Scientist: The target is a DUF6968 domain-containing protein from Sphingomonas, possibly just one domain: MADEVLENPIAMRDLYLDNECKATIAIGAPFPVDEANEEFWCHYQIVGFGKGRIKKGIGIDALQALCIALYNASNDLYFSDEYREGKLKWEGGITIADLGLPVSDGMLENVREIRSQIEASRHRGSNS

The starting binder is a nanobody, numbered sequentially along its chain: QVQLVESGGGLVQAGGSLRLSCAASGFTFSNPLYWWYRQAPGKEREWVAAIYVIYRITWYADSVKGRFTISRDNAKNTVYLQMNSLKPEDTAVYYCNVYEYSFDEDYLDYWGQGTQVTVSA

Computed backbone of the complex, before any changes:
Amino acid sequence: MADEVLENPIAMRDLYLDNECKATIAIGAPFPVDEANEEFWCHYQIVGFGKGRIKKGIGIDALQALCIALYNASNDLYFSDEYREGKLKWEGGITIADLGLPVSDGMLENVREIRSQIEASRHRGSNS
Amino acid sequence: QVQLVESGGGLVQAGGSLRLSCAASGFTFSNPLYWWYRQAPGKEREWVAAIYVIYRITWYADSVKGRFTISRDNAKNTVYLQMNSLKPEDTAVYYCNVYEYSFDEDYLDYWGQGTQVTVSA
Repeated sequence: MADEVLENPIAMRDLYLDNECKATIAIGAPFPVDEANEEFWCHYQIVGFGKGRIKKGIGIDALQALCIALYNASNDLYFSDEYREGKLKWEGGITIADLGLPVSDGMLENVREIRSQIEASRHRGSNS
Repeated sequence: QVQLVESGGGLVQAGGSLRLSCAASGFTFSNPLYWWYRQAPGKEREWVAAIYVIYRITWYADSVKGRFTISRDNAKNTVYLQMNSLKPEDTAVYYCNVYEYSFDEDYLDYWGQGTQVTVSA
């Protein structure tokens, strides 16, 4: 089977794993799957990370499906071993360990704890 | 291996309350989306309530909004549907469904056997 690539993404972002390997987040347009039952999907894919398969968020309207897809991508990255080891980097992020992805209320305390541990173990510049 | 078991159904008078449980065994979900569906005789199955457990996001069908509450206890792997102010039109078999999101490609879609709720006038 050939690996699938998400077609016609509405947004993309590059991250770096170990400063050399690129991981690319792609978000698709949300769409209805079951008009009678108000089921919407929004595809996303993180190419170059994990198995890189197309995954989805599910919601009762297009906006909720999109938001859930972003939370799922955020969850996949922020709770990964690669992130905990400080290997993931977003060049657009100036603060240490910022990947620029939304964090839900349910994730927030755990993500803050992981970030604090990364910052404590990684001092930069004139730190001695 | 994986089983979803609904419980808590029964016969209740209109205006009464019931609490349904959906207990999962044989698997620990990492990022589950739970749905409660119901199906009355001669009607199509319809969703009633849903919860993204990790994100703490819930939603309800208009027909049950304000009367039903979906929740999860601290024990994990068990989701509840609190049904208050029950009406005869709530009479149905209620089904629990779990859709497990994983960073692996394995999309896991599990259904329980259903539990009967009967609301008498």

How does it sit?

Colleague: Every structure and binding outcome here is computed, and none is measured. The binder's CDR2 lies against a helical patch, with Tyr55 on target Ile68, Tyr71 and Asn72. Binder Leu33, Tyr52 and Tyr99 gather around target Ile58, while CDR3 reaches target Arg53, Lys55 and Asp76.

Scientist: In CDR3, Tyr101 only grazes target Asn72. Where does Tyr101→Thr land relative to the start?

Colleague: Above it in predicted binding, so this candidate becomes the incumbent. Threonine brushes target Lys55 and Asn72, and binder Tyr55 gains a backbone hydrogen bond to target Gly106. Removing an underused ring may let the loops settle.

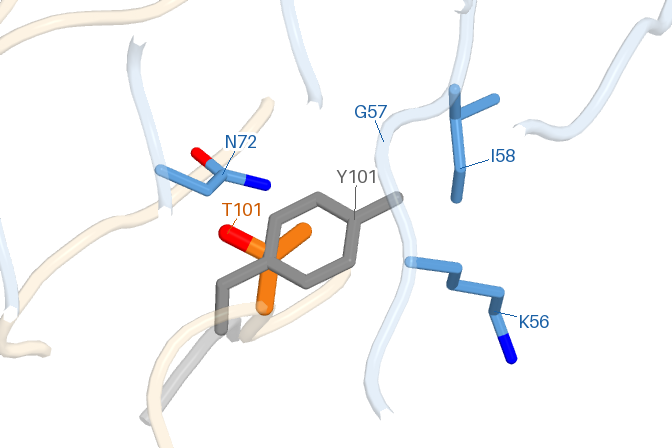
Tyr101→Thr near target Lys56, Ile58 and Asn72, with the old side chain gray, the new one orange and target residues blue. The close-ups each come from a single predicted structure, whose polar contacts are dashed; the text goes by what most predictions agree on, which may be fewer bonds.

Scientist: Tyr52→Arg, Arg56→Leu and Ser102→Asn come together. The originals contact target Ile58 and Ile68, Gly106, and Lys55, respectively. Beneficial, detrimental or neutral?

Colleague: Strongly detrimental, by prediction. No reliable pose emerges. Arginine may suit those isoleucines poorly, but no substitution is isolated.

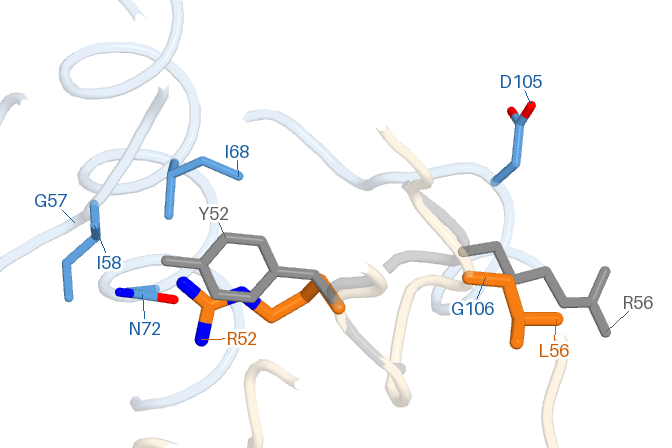
Tyr52→Arg and Arg56→Leu overlaid on the incumbent's pose, near target Ile58, Ile68 and Gly106.

Scientist: Ile54 skims target Met107, Tyr55 hydrogen-bonds to target Tyr71 and Asn72, and Phe103 grazes target Lys55. Any benefit from Ile54→Leu, Tyr55→Phe and Phe103→Tyr together?

Colleague: None; they are a large predicted liability. Leu54 rests on target Met107, and Tyr103 still only grazes. Phe55 packs well but loses the hydrogen bonds, making the missing hydroxyl a suspect, though unproven.

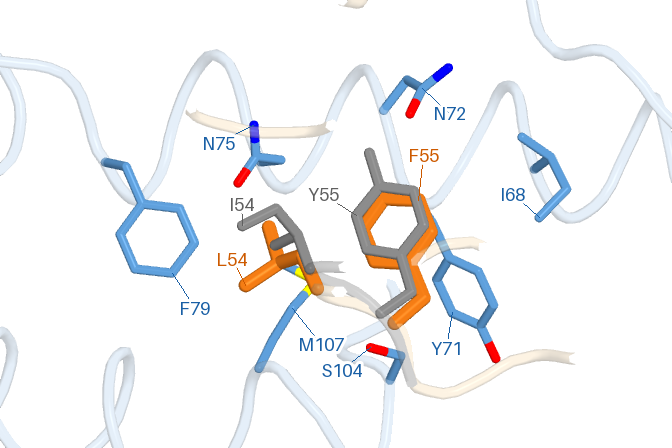
Tyr55→Phe and Ile54→Leu beside target Tyr71, Asn72 and Met107.

Scientist: CDR3's Tyr99 lies against target Lys56 and Ile58, hydrogen-bonding to the lysine. What does Tyr99→Glu do?

Colleague: It sharply weakens modelled binding. Glutamate loses the lysine and scarcely reaches Ile58. A short, charged side chain probably covers that hydrophobic residue poorly.

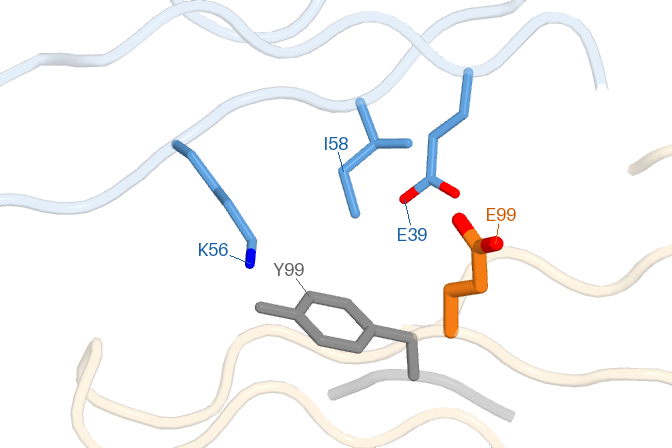
Tyr99→Glu near target Glu39, Lys56 and Ile58.

Scientist: In CDR2, Tyr52, Tyr55 and Arg56 contact target Ile58, Tyr71 and Gly106, respectively. With Tyr52→Asn, Tyr55→Arg and Arg56→Lys, does the candidate retain, exceed or fall short of the incumbent's binding?

Colleague: It is predicted to fall far short, with no dependable placement. Losing both rings plausibly strips the loop's packing surface, though individual effects are unresolved.

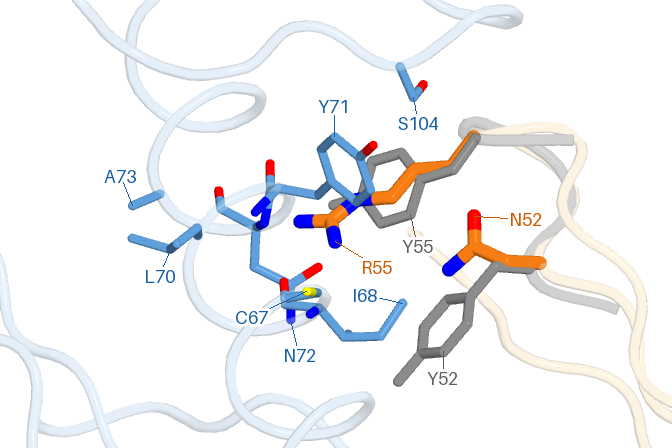
Tyr55→Arg and Tyr52→Asn overlaid on the incumbent's pose, near target Ile68, Tyr71 and Asn72.

Scientist: Tyr55 also packs against target Asn75, Ser104 and Met107. Where does Tyr55→Asp alone land?

Colleague: Far below the incumbent in the predictions. Aspartate hydrogen-bonds to target Asn75 and Ser104 but abandons Tyr71, Asn72 and Met107. Polar contacts apparently cannot replace the ring's broad coverage.

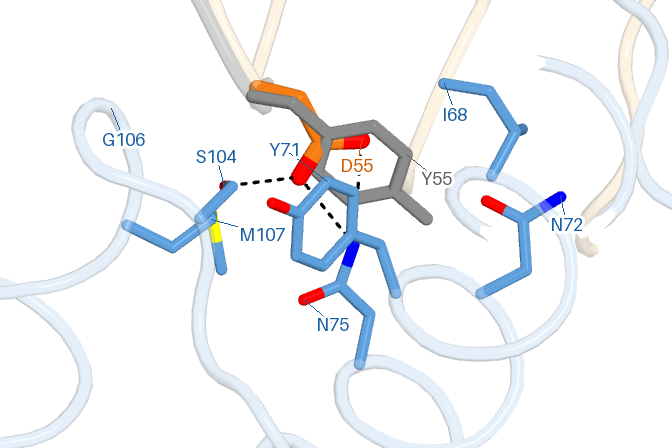
Tyr55→Asp among target Tyr71, Asn75, Ser104 and Met107.

Scientist: CDR1's Asn31 hydrogen-bonds to target Asn72. How would you label Asn31→Glu?

Colleague: Heavily detrimental, as modelled. Glutamate bonds to target Asn75 instead and approaches Asp76, likely causing repulsion. Binder Tyr52, Tyr55 and Tyr99 each lose a hydrogen bond too.

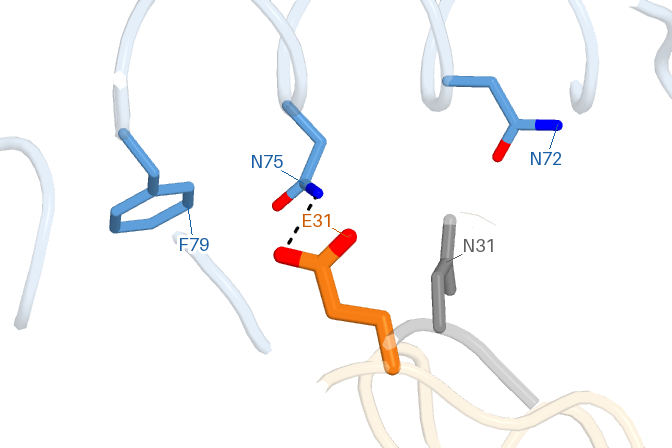
Asn31→Glu near target Asn72, Asn75 and Phe79.

Scientist: Any benefit from Asn31→Pro, at that same partner of target Asn72?

Colleague: No, a severe predicted loss, without a trustworthy pose. Proline's side chain cannot hydrogen-bond, and it may distort the loop.

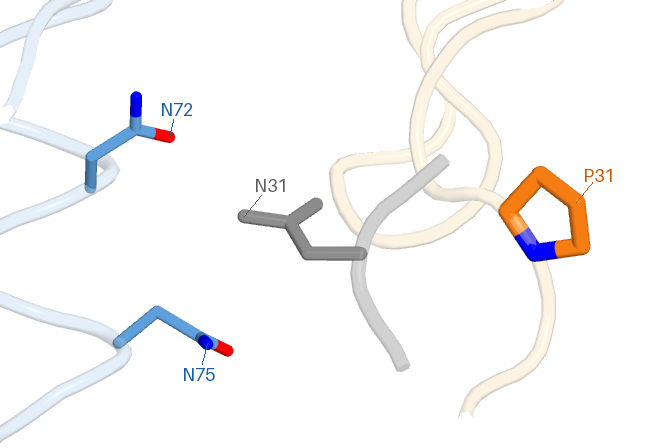
Asn31→Pro overlaid on the incumbent's pose, beside target Asn72 and Asn75.

Scientist: CDR3's Asp104 rests against target Lys51. What does Asp104→His do?

Colleague: It weakens predicted binding. Histidine moves to target Asp81, bonding to its backbone, while binder Trp47 and Tyr52 lose hydrogen bonds. An acid may better hold this loop beside the lysine.

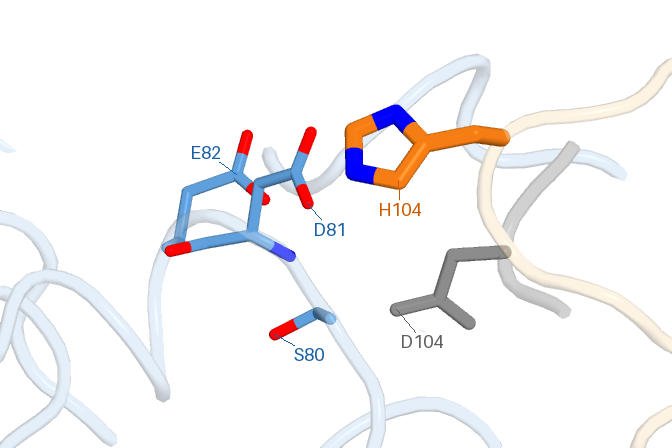
Asp104→His near target Ser80, Asp81 and Glu82, with the old binder overlaid on the new pose.

Scientist: Tyr52 hydrogen-bonds to target Ile58's backbone and packs against Ile68. Does Tyr52→Leu match, exceed or fall short of the incumbent?

Colleague: It falls far short in computed binding. Leucine keeps the Ile68 contact but loses the hydrogen bond, suggesting that hydrophobic packing alone is insufficient here.

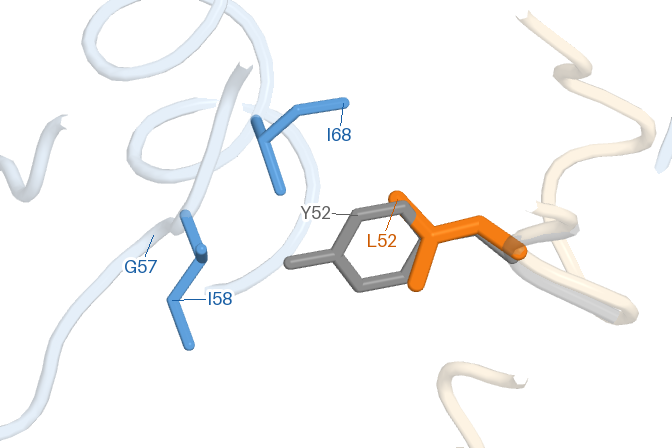
Tyr52→Leu beside target Gly57, Ile58 and Ile68.

Scientist: CDR3's Phe103 has only a glancing contact with target Lys55. Where does Phe103→Arg land?

Colleague: Above the incumbent in predicted binding, so it carries forward. Arginine packs against target Phe49 and Asp76, forms a salt bridge with Glu82, and bonds through its backbone to Lys55. Its reach and charge likely suit this acidic patch, outweighing hydrogen bonds lost at binder Tyr55 and Tyr99.

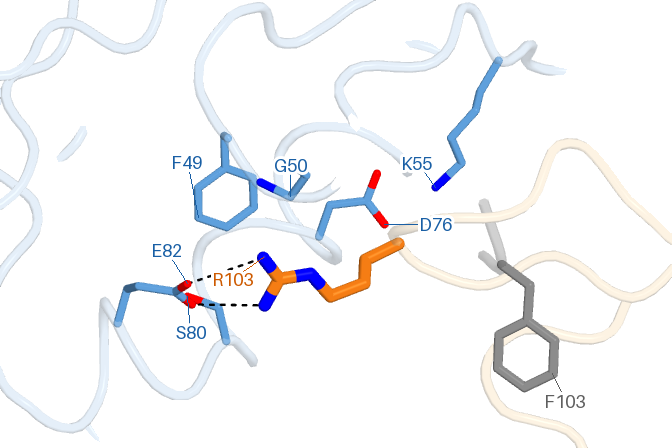
Phe103→Arg near target Phe49, Asp76 and Glu82, with the old binder overlaid on the new pose.

Scientist: Farther along CDR3, Tyr107 leans on target Lys56. Is Tyr107→Trp beneficial, detrimental or neutral?

Colleague: Detrimental, the predictions say. Tryptophan keeps that packing, adds target Ile58 and hydrogen-bonds to Lys56's backbone, so the contacts don't explain the loss.

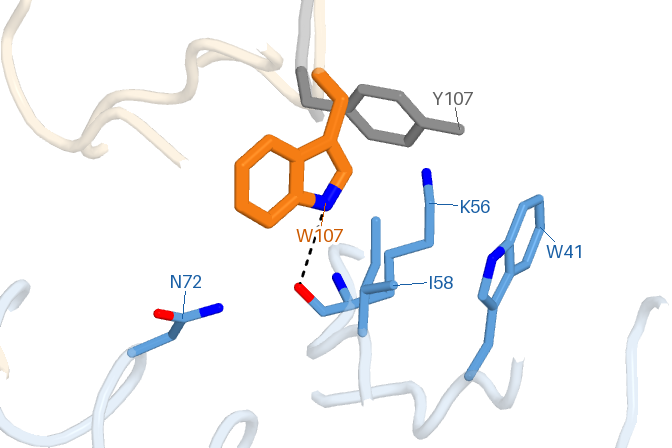
Tyr107→Trp near target Trp41, Lys56 and Ile58.

Scientist: Tyr52 bonds to target Ile58, while Arg103 and Asp106 form salt bridges with target Glu82 and Lys56. Any benefit from combining Tyr52→Leu, Arg103→Leu and Asp106→Ala?

Colleague: None. Predicted binding drops steeply, and no convincing pose remains. Tyr52→Leu was already costly alone, and removing both charged partners may compound that.

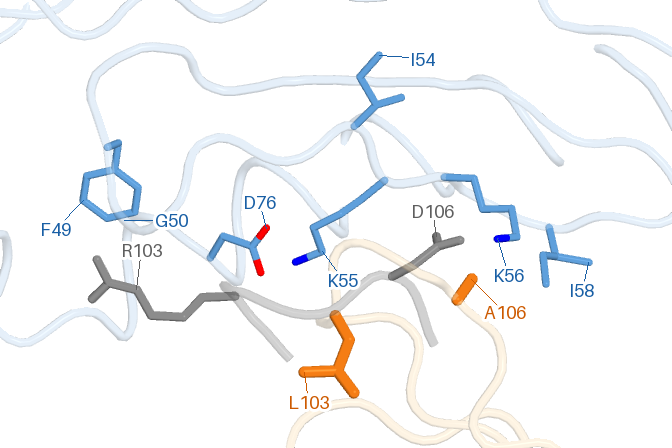
Arg103→Leu and Asp106→Ala overlaid on the incumbent's pose, near target Phe49, Lys56 and Asp76.

Scientist: Thr101 brushes target Lys55, Asp104 bonds to target Lys51 and Arg53, and Tyr107 packs against target Lys56. What do Thr101→Asp, Asp104→Tyr and Tyr107→Lys do together?

Colleague: They greatly weaken modelled binding. Asp101 gains a salt bridge with target Arg53, but Tyr104 shifts to target Glu82 and Lys107 hardly touches anything. Binder Trp47, Tyr55 and Trp59 lose some packing, so the rearranged loop may unsettle the wider interface.

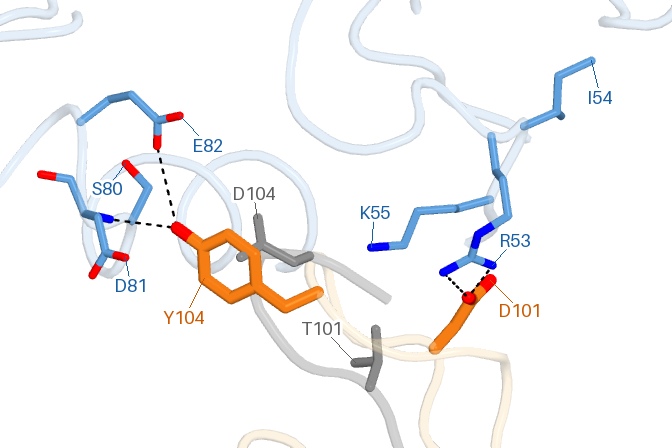
Asp104→Tyr and Thr101→Asp near target Arg53, Lys55 and Glu82, with the old binder overlaid on the new pose.

Scientist: Does Tyr107→Lys alone, replacing the ring on target Lys56, retain, exceed or fall short of the incumbent's binding?

Colleague: It is expected to fall far short. The new lysine finds no stable contact, and binder Asp106 loses its salt bridge with target Lys56. Lost packing and like charges probably both hurt, and could account for much of the previous result.

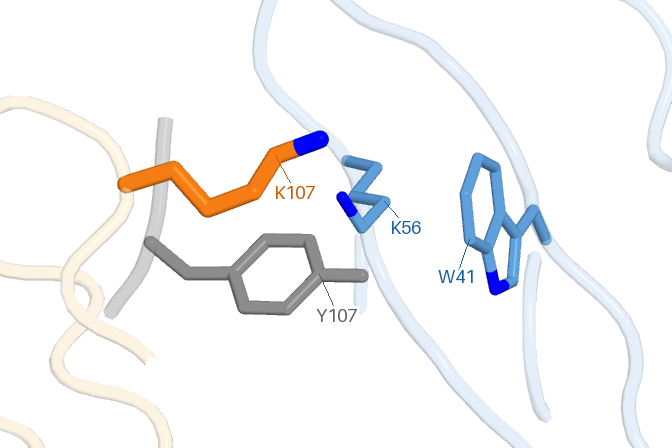
Tyr107→Lys near target Trp41 and Lys56.

Scientist: Arg103 reaches target Phe49, Asp76 and Glu82. Where does Arg103→Gln land?

Colleague: Below the incumbent, by prediction. Only its backbone bond to target Lys55 survives, and binder Asp106's salt bridge goes too. That supports a need for arginine's length and charge.

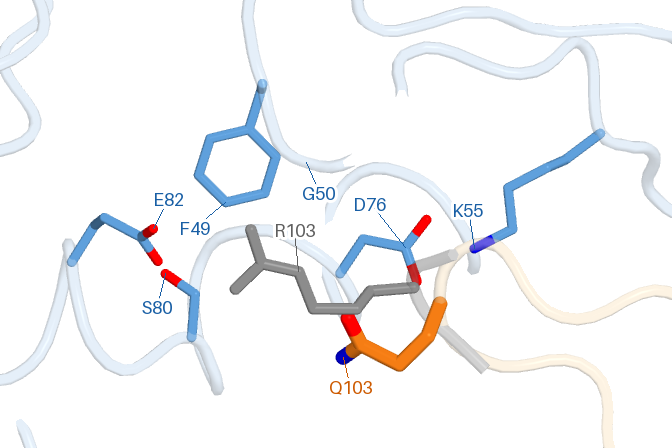
Arg103→Gln near target Phe49, Lys55 and Glu82.

Scientist: CDR1's Ser30 has no lasting contact, Tyr99 now just grazes target Ile58, and Thr101 skims target Lys55. How would you label Ser30→Asp, Tyr99→Lys and Thr101→Gln together?

Colleague: Beneficial in the predictions, giving a new incumbent. Gln101 hydrogen-bonds to target Tyr44, Asn72 and Lys56's backbone, and packs against Lys55. Lys99 lies on target Ile58, perhaps using a longer hydrocarbon stretch than glutamate offers. Asp30 stays out of contact. Glutamine's network is a plausible contributor, but no substitution can take sole credit.

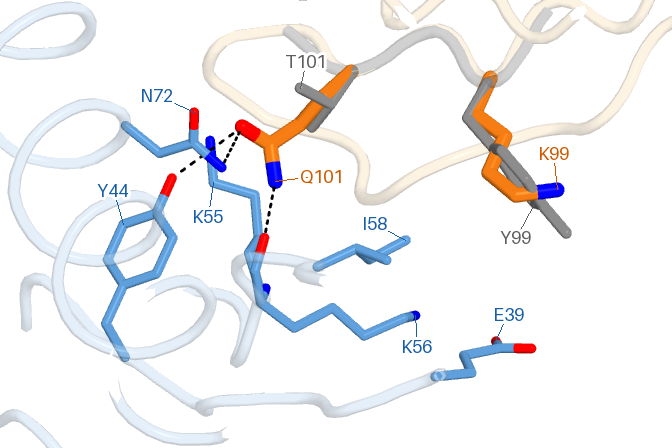
Thr101→Gln and Tyr99→Lys near target Tyr44, Lys55, Ile58 and Asn72.

Scientist: Which design is best overall?

Colleague: That one, carrying Ser30→Asp, Tyr99→Lys, Tyr101→Gln and Phe103→Arg. It has a confidently modelled interface and far better predicted binding than the start: QVQLVESGGGLVQAGGSLRLSCAASGFTFDNPLYWWYRQAPGKEREWVAAIYVIYRITWYADSVKGRFTISRDNAKNTVYLQMNSLKPEDTAVYYCNVKEQSRDEDYLDYWGQGTQVTVSA

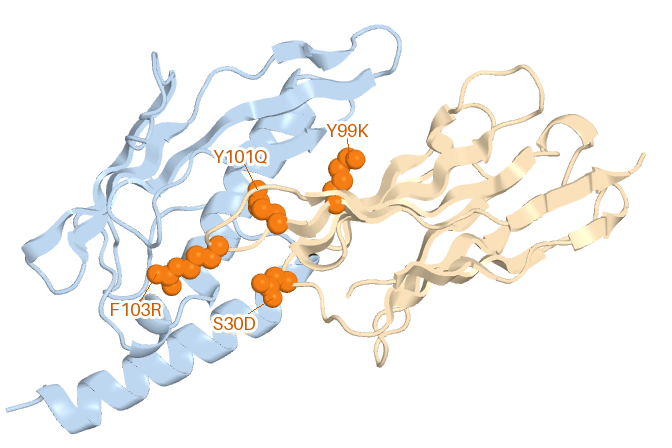
The final complex, with the target pale blue, the binder pale orange and side chains that differ from the start as orange spheres.

Scientist: What does this target want from a binder?

Colleague: The predictions favor tyrosines at binder positions 52 and 55, combining packing with hydrogen bonds around target Ile58, Ile68, Tyr71 and Asn72. They favor a small neutral amide at 31, also facing Asn72.

In CDR3, they favor Arg103 reaching target Glu82, Asp104 beside target Lys51, and Tyr107 against target Lys56. The best design also pairs binder Glu105 and Asp106 with target Arg53 and Lys56. It covers target Ile58 with Lys99 and has the flexible, polar Gln101, although those two are supported only in combination.

They disfavor replacing either CDR2 tyrosine, glutamate at 31 or 99, proline at 31, histidine at 104, and lysine or tryptophan at 107. Extra contacts alone do not guarantee better predicted binding.